# Designing a minibinder against an anti-sigma factor antagonist

The target is an anti-sigma factor antagonist from a Bacillota bacterium, or possibly one domain of that protein.

Target sequence: MIINAEKIGTAIVARIQGELDMANADQLRASIDEKLDQYETIRDVYLICDAVPFIDSSGLAVLLGRYRKLEERGGKLFIANPSPQARRVMELSGLSKLVGICDNWNPADLQQRGVTNG

The binding site is mostly helical. It includes the target's leucines L60, L64, L92, L95 and L98, the small residues S57, A61, G65, S93 and G94, and the charged residues R68, E91 and K97. An 80-residue minibinder faces it with its second and third helices.

Starting binder: SLAERKREYGRILKRLYEGRMREVKLLGNEKAERAVEFVYRVSENAIENAKTAADAKEAVRDFEGFAKVLVAQLKREAAQ

Backbone model:
Amino acid sequence: MIINAEKIGTAIVARIQGELDMANADQLRASIDEKLDQYETIRDVYLICDAVPFIDSSGLAVLLGRYRKLEERGGKLFIANPSPQARRVMELSGLSKLVGICDNWNPADLQQRGVTNG
Amino acid sequence: SLAERKREYGRILKRLYEGRMREVKLLGNEKAERAVEFVYRVSENAIENAKTAADAKEAVRDFEGFAKVLVAQLKREAAQ
């Protein structure tokens, strides 16, 4: 699994490539936690998932934990461009009611947030 | 031992699940019931696969944090 994360304003944008499963769930957790620990001003995390074909229970557990950490600091988790399988898992878990789900999303939308699609 | 700690956290998780499921059932929301059960199974698996007691503890915290927010949202909707 490849993770590319960067800070844009008060958000972290993480592009993920590969399945989210037991083999790589800890890598995603550590990558996000490093940024959250490094930058106390971060409120939101966007996970760009158009290259993530599958999420299993281990991957979902990481999403739940990151949701909790962000909720505690007043921020929000966003799942951008989820595959049909990823969307189904989030719907079954109820996360789809708690996280932001963004379709056809790219990082430029942060610079135009509140203008382009609102 | 790690195994003993994981069994302890598994028992705690089960008690939390049972309490939260009772709350959700009283509110009469079938989708929420399925969500709580699904997330319970995810958390149970996370404890089973945890490599440290701290990771198992975090799985319990993650479940309770999720369930707390979901139940609070359901209560607000029911009060409307």

All structures and binding outcomes here come from computation, with nothing measured in the laboratory. Each design is made from, and compared with, the running best, which at first is the starting binder.

## Design 1: F38→E and V39→S

On the binder's second helix, F38 rests against target L60, L92 and S93, and V39 against target L64 and S93. With F38→E and V39→S together, the variant is predicted to bind less strongly than the running best, and it is set aside. No reliable binding pose emerges. A charge and a hydroxyl probably make poor partners for leucines, though the cost cannot be divided between the two changes.

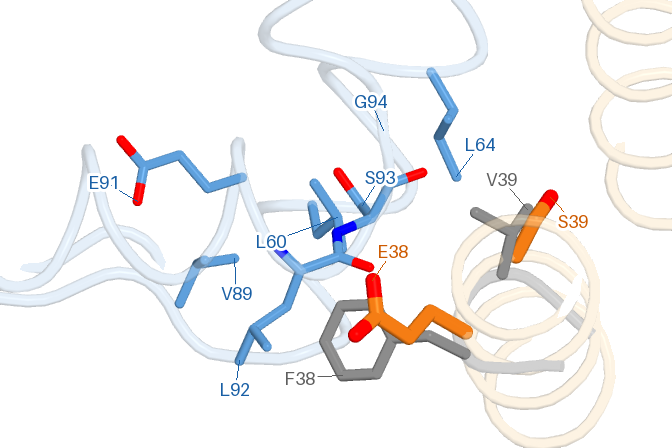
F38→E and V39→S are laid onto the earlier pose near target L60, L64, L92 and S93, with old side chains gray, new ones orange and target residues blue. Throughout, dashed lines are the polar contacts of just the one model drawn; a bond that most other predictions lack is treated as absent in the text.

## Design 2: A35→T

Binder A35, a turn earlier on the same helix, only grazes target L92, S93 and G94. Predicted binding after A35→T is weaker, so alanine stays. The variant cannot be placed on the target with confidence. Threonine branches close to the backbone, which may crowd this spot or destabilize the helix.

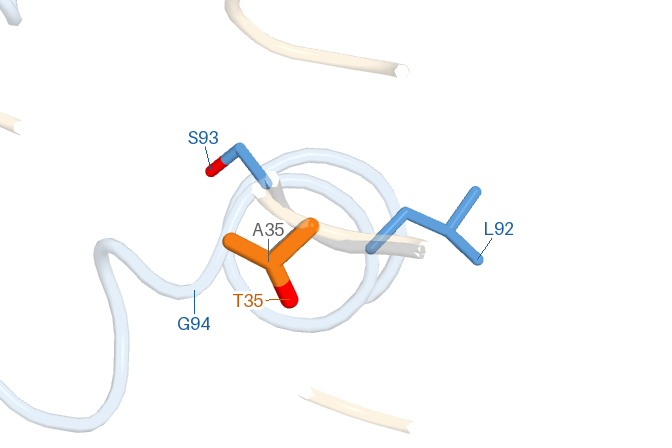
A35→T is laid onto the earlier pose beside target L92, S93 and G94.

## Design 3: D62→L

On the binder's third helix, D62 lies against target G65 and forms a salt bridge with target R68. Relative to the running best, D62→L is expected to make a poorer binder, and it is dropped. The pose becomes uncertain. Leucine cannot pair with arginine's charge, and its extra bulk may fit badly against the target helix.

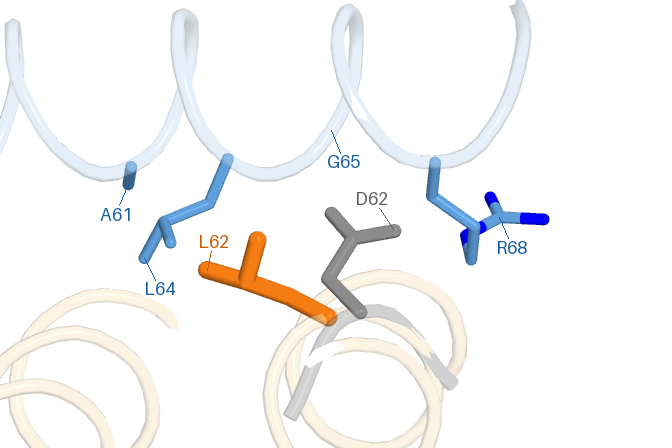
D62→L is laid onto the earlier pose near target A61, L64, G65 and R68.

## Design 4: F66→H

Binder F66, also on the third helix, nestles against target L64, S93 and L98. Modelled binding with F66→H is far worse than that of the running best, so phenylalanine remains. No dependable pose is found. Histidine is aromatic too, but its smaller, more polar ring is probably a poor substitute among leucines.

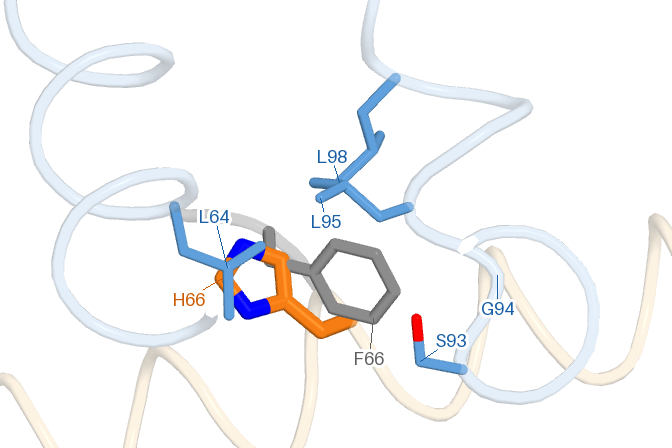
F66→H is shown with target L64, S93, G94, L95 and L98.

## Design 5: A35→Q and R41→Q

Both positions are on the binder's second helix, where A35 skims target L92, S93 and G94 and R41 has no lasting contact with the target. Once A35→Q and R41→Q are introduced, the predicted interaction strengthens greatly, and this design becomes the running best.

Binder Q35 hydrogen-bonds to the backbone of target E91 and lies against target S93 and G94, while binder Q41 still makes no consistent contact. Elsewhere, binder K31 gains a salt bridge with target E91, binder F66 adds target Y67 and L95, and binder V39 loses target L64. Unlike threonine, glutamine is slim near the backbone and long enough to reach a hydrogen-bond partner. That is a plausible explanation, but neither change is tested alone, so the gain belongs to the pair.

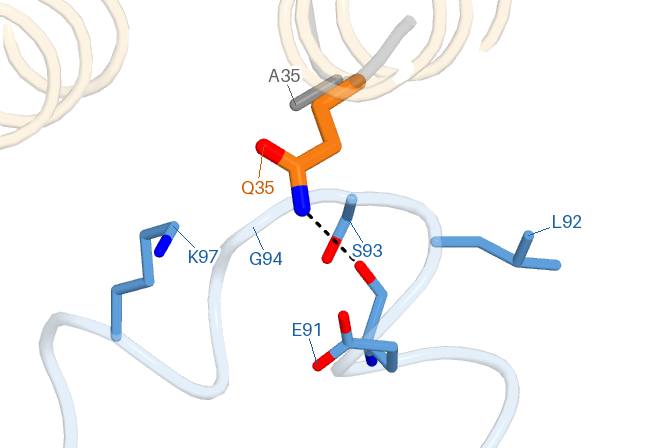
A35→Q is shown with target E91, L92, S93, G94 and K97.

## Design 6: N45→S and N49→Q

Farther along the binder's second helix, N45 hydrogen-bonds to target S57 and N49 leans on target M22. The variant with N45→S and N49→Q shows much poorer predicted binding and is discarded. Its placement on the target is unreliable. Both positions stay polar, but one side chain shortens and the other lengthens, so reach may matter here. Either change could be responsible.

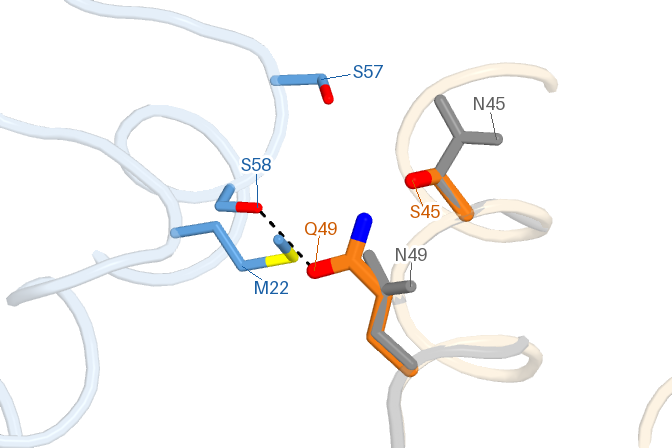
N45→S and N49→Q are shown with target M22, S57 and S58.

## Design 7: E77→R

In the running best, E77 near the end of the binder's third helix forms a salt bridge with target K97. The E77→R variant is computed to bind far less strongly, so glutamate is retained. It has no trustworthy pose. The likely cause is that an attraction gives way to repulsion between positive charges.

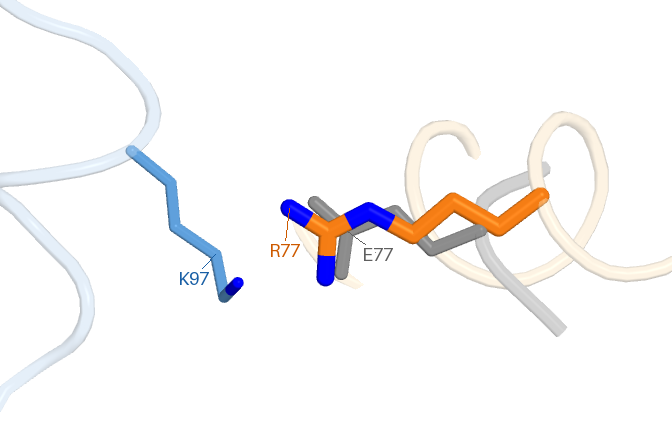
E77→R is laid onto the earlier pose beside target K97.

## Design 8: R34→Q

Binder R34, on the second helix, just brushes target L92. Predicted binding after R34→Q is stronger, and the change is carried into a new running best. Glutamine touches that leucine just as lightly, so the contacts do not explain the improvement.

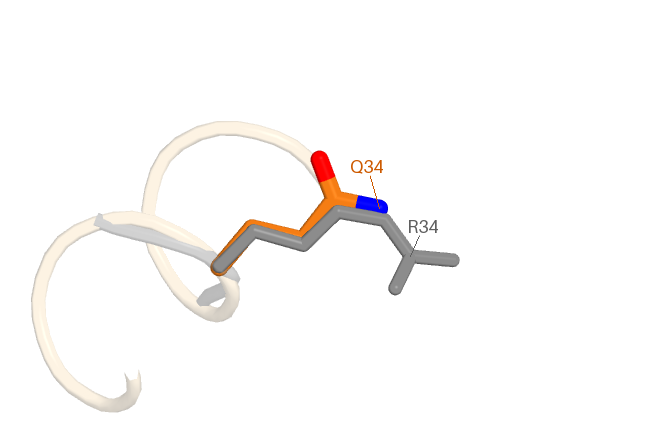
R34→Q is shown with no target residue near enough to be drawn.

## Design 9: G65→E

The binder's own G65, on its third helix, makes only glancing contact with target R68. Relative to the running best, G65→E gives a much poorer predicted binder and is rejected. No convincing pose results. Although glutamate could in principle pair with that arginine, target E71 and E72 are also nearby and may repel it. There may also be too little room for a long side chain.

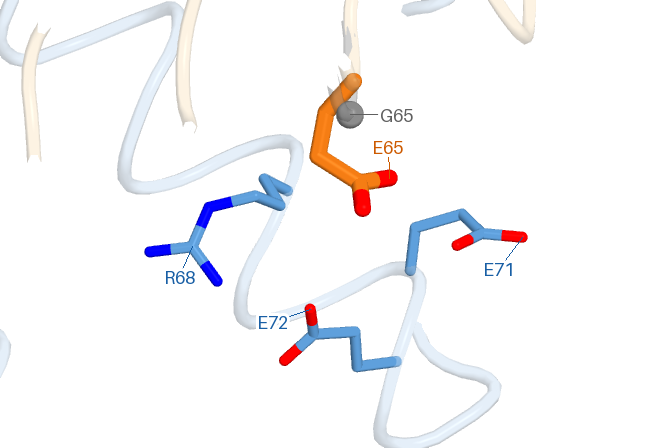
G65→E is laid onto the earlier pose near target R68, E71 and E72.

## Design 10: R61→E

Binder R61, on the third helix, lies against target R68 despite their like charges. Modelled binding with R61→E is about equal to that of the running best, which stays in place. The new glutamate hardly reaches target R68, and binder E58 switches its salt bridge from target R68 to target R66. Relief from repulsion may be offset by the lost contact.

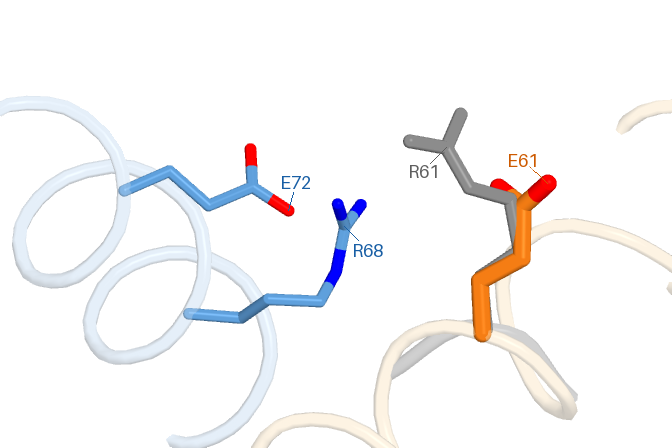
R61→E is shown with target R68 and E72.

## Design 11: K51→R

Binder K51 sits in a loop and forms a salt bridge with target D26. Once K51→R is introduced, the predicted interaction weakens, so lysine is kept. Arginine carries the same charge but holds no persistent contact with the target. Its longer, flat-tipped side chain may not suit the geometry of this pairing.

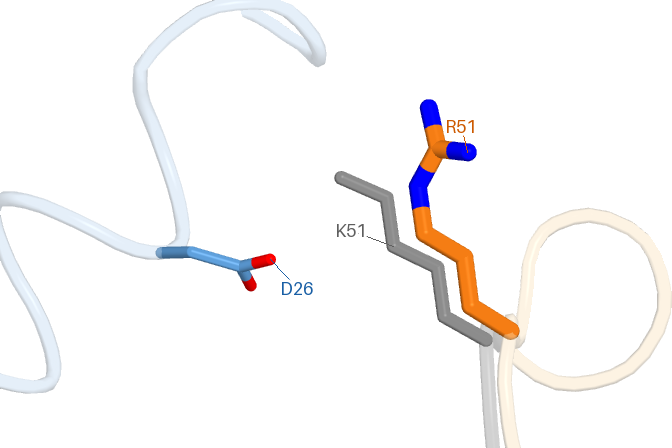
K51→R is shown with target D26.

## Design 12: E48→A

Binder E48, on the second helix, has no stable contact with the target. The E48→A variant shows poorer predicted binding and is not adopted. Alanine makes no stable contact either, leaving the loss unexplained by the interface. An effect on the binder's own structure or overall charge is possible.

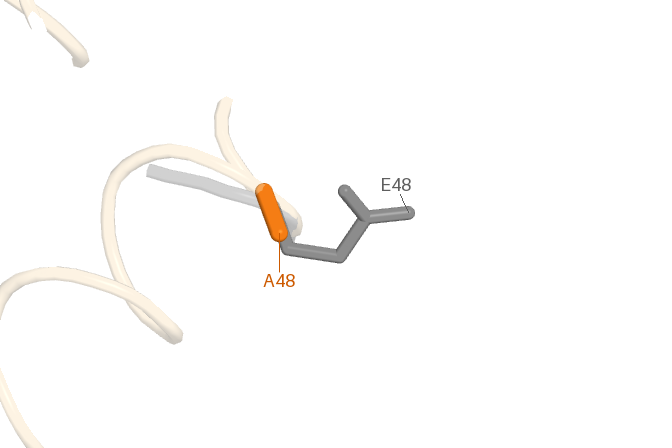
E48→A is shown without target residues, as none lies close enough.

## Design 13: V39→M

In the running best, binder V39 on the second helix touches target S93. The V39→M variant is predicted to bind far less strongly, so valine stays.

Methionine keeps that contact and reaches target L64, but the third helix changes partners. Binder D62 trades target G65 for L64, binder F66 trades target Y67 for G94, binder R61 no longer rests on target R68, and binder L70 meets target K97. The longer side chain may wedge the neighbouring helix out of its preferred seat. An added hydrophobic contact is no guarantee of a better fit.

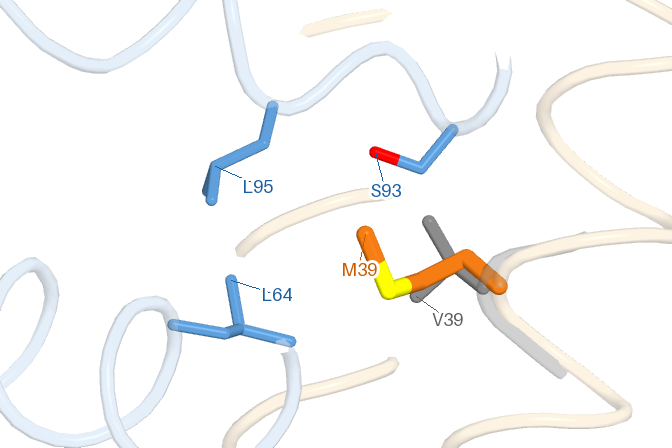
V39→M is shown with target L64, S93 and L95.

## Design 14: V69→A

Binder V69, on the third helix, now contacts target Y67, E71 and L98. Predicted binding after V69→A is stronger, making this the running best. Alanine keeps target Y67 and L98 and loses target E71. It may relieve crowding beside that charged residue, and it also favors a helix more than valine does.

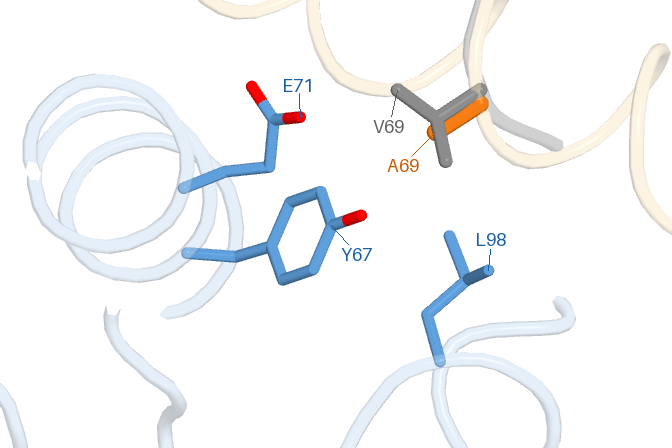
V69→A is shown with target Y67, E71 and L98.

## Design 15: V39→M and V42→F

On the binder's second helix, V39 touches target S93, and V42 sits against target S57, L60 and A61. Relative to the running best, V39→M with V42→F is expected to make a far poorer binder, and neither change is kept.

Binder F42 has the same partners as the valine, and binder M39 again adds target L64. Binder D62 moves from target G65 to L64, while binder F66 exchanges target Y67 and L95 for S93 and G94. This resembles design 13, so methionine may be enough to explain the loss, and the effect of V42→F remains unknown.

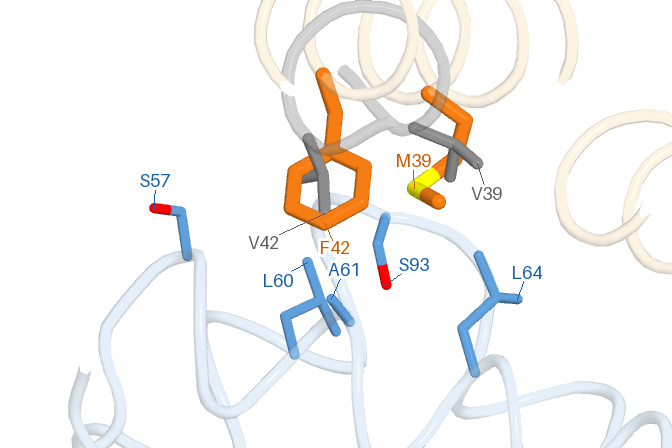
V39→M and V42→F are shown with target S57, L60, A61, L64 and S93.

## Design 16: K31→N

Binder K31, early in the second helix, has the salt bridge with target E91 that appeared in design 5. Modelled binding with K31→N roughly matches that of the running best, which is retained. Asparagine makes no regular contact with the target. The bridge therefore seems to add little, perhaps because water competes for both charges.

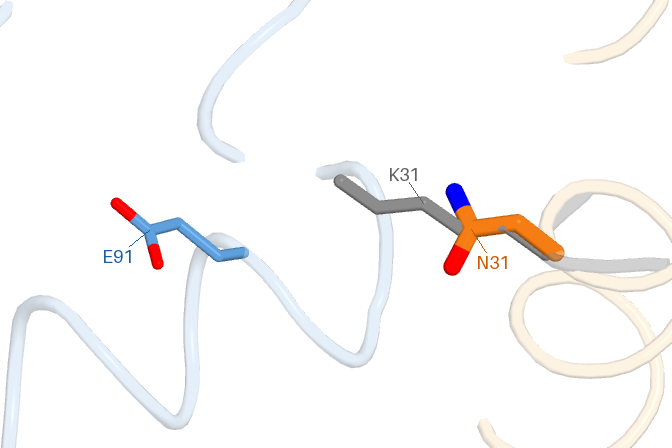
K31→N is shown with target E91.

## Design 17: F66→Y

Binder F66 now lies among target L64, Y67, L95 and L98. Once F66→Y is introduced, the predicted interaction persists essentially unaltered, and the running best stands.

Tyrosine keeps target L64 and L98, gives up target Y67 and L95, and touches target S93, hydrogen-bonding to its backbone. Binder V39 and D62 gain target L64, binder Q35 gains target L92, and binder L70 loses target G94. Unlike histidine, tyrosine preserves the six-membered ring, and its hydroxyl finds a partner, which may explain why it is tolerated.

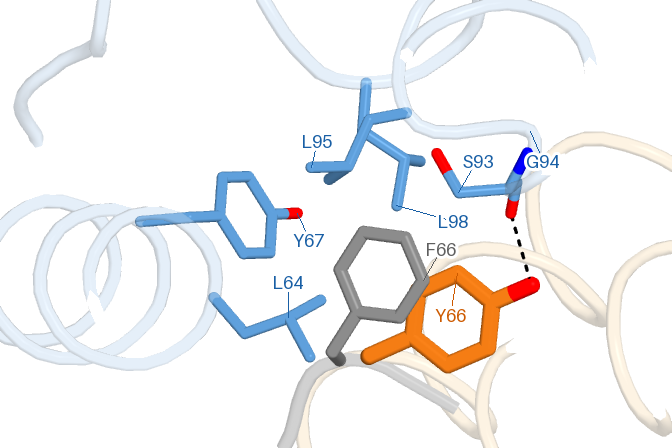
F66→Y is shown with target L64, Y67, S93, G94, L95 and L98.

## Design 18: E77→R with Q34 and A69 present

Binder E77 still pairs with target K97 in the running best, which has gained R34→Q and V69→A since design 7. Here the E77→R variant shows far poorer predicted binding and is set aside. Arginine finds no lasting partner on the target. Binder F66 shifts from target Y67 and L95 to S93 and G94, and binder L70 loses target G94. The repeated result suggests that this salt bridge helps seat the third helix, or that a positive charge here unsettles it.

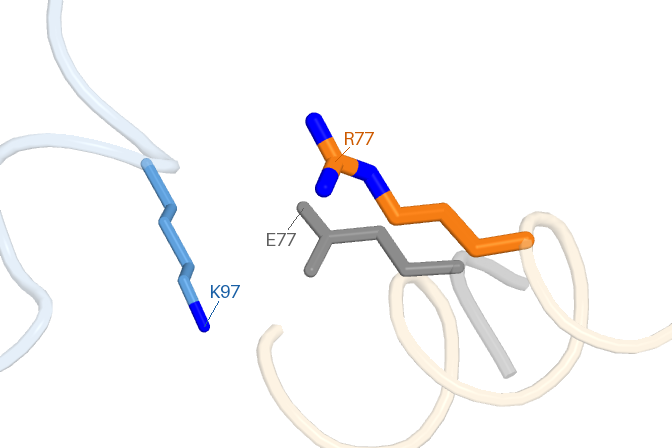
E77→R is shown with target K97.

## What this target wants from a binder

The best overall is design 14, which carries R34→Q, A35→Q, R41→Q and V69→A. It has a confidently modelled interface and is predicted to bind far better than the starting binder.

Final binder: SLAERKREYGRILKRLYEGRMREVKLLGNEKAEQQVEFVYQVSENAIENAKTAADAKEAVRDFEGFAKALVAQLKREAAQ

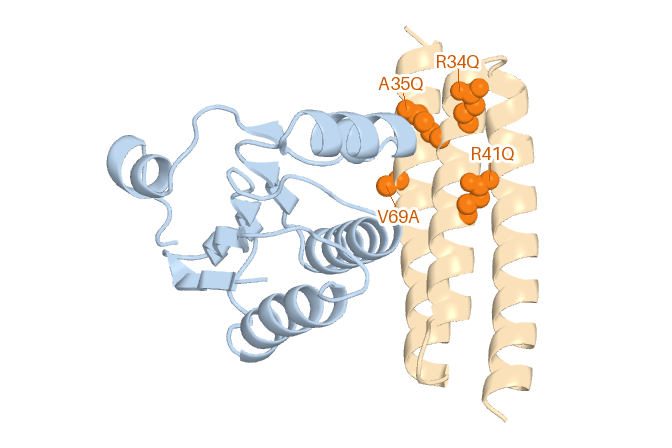
The final complex shows the target in pale blue, the binder in pale orange and the side chains that differ from the start as orange spheres.

The predictions favor a closely fitted hydrophobic centre. Binder F38, V39 and V42 cover the surface around target L60, L92 and S93, while binder position 66 needs a phenylalanine or tyrosine ring against target L64 and L98. Small side chains suit the neighbouring binder positions, with glycine preferred to glutamate at 65 and alanine to valine at 69.

Around this centre, the predictions favor acidic side chains at binder 62 and 77, facing target R68 and K97, and lysine at binder 51. They also favor keeping binder N45 and N49 together, and glutamine at binder 35, which reaches the backbone of target E91 and is tested only alongside Q41. Binder Q34 and E48 are preferred for reasons the contacts do not reveal, whereas binder 31 and 61 tolerate the substitutions tried.

The changes to avoid, on these predictions, are making binder 38 and 39 polar together, or placing threonine at 35, methionine at 39, leucine at 62, histidine at 66 or arginine at 77.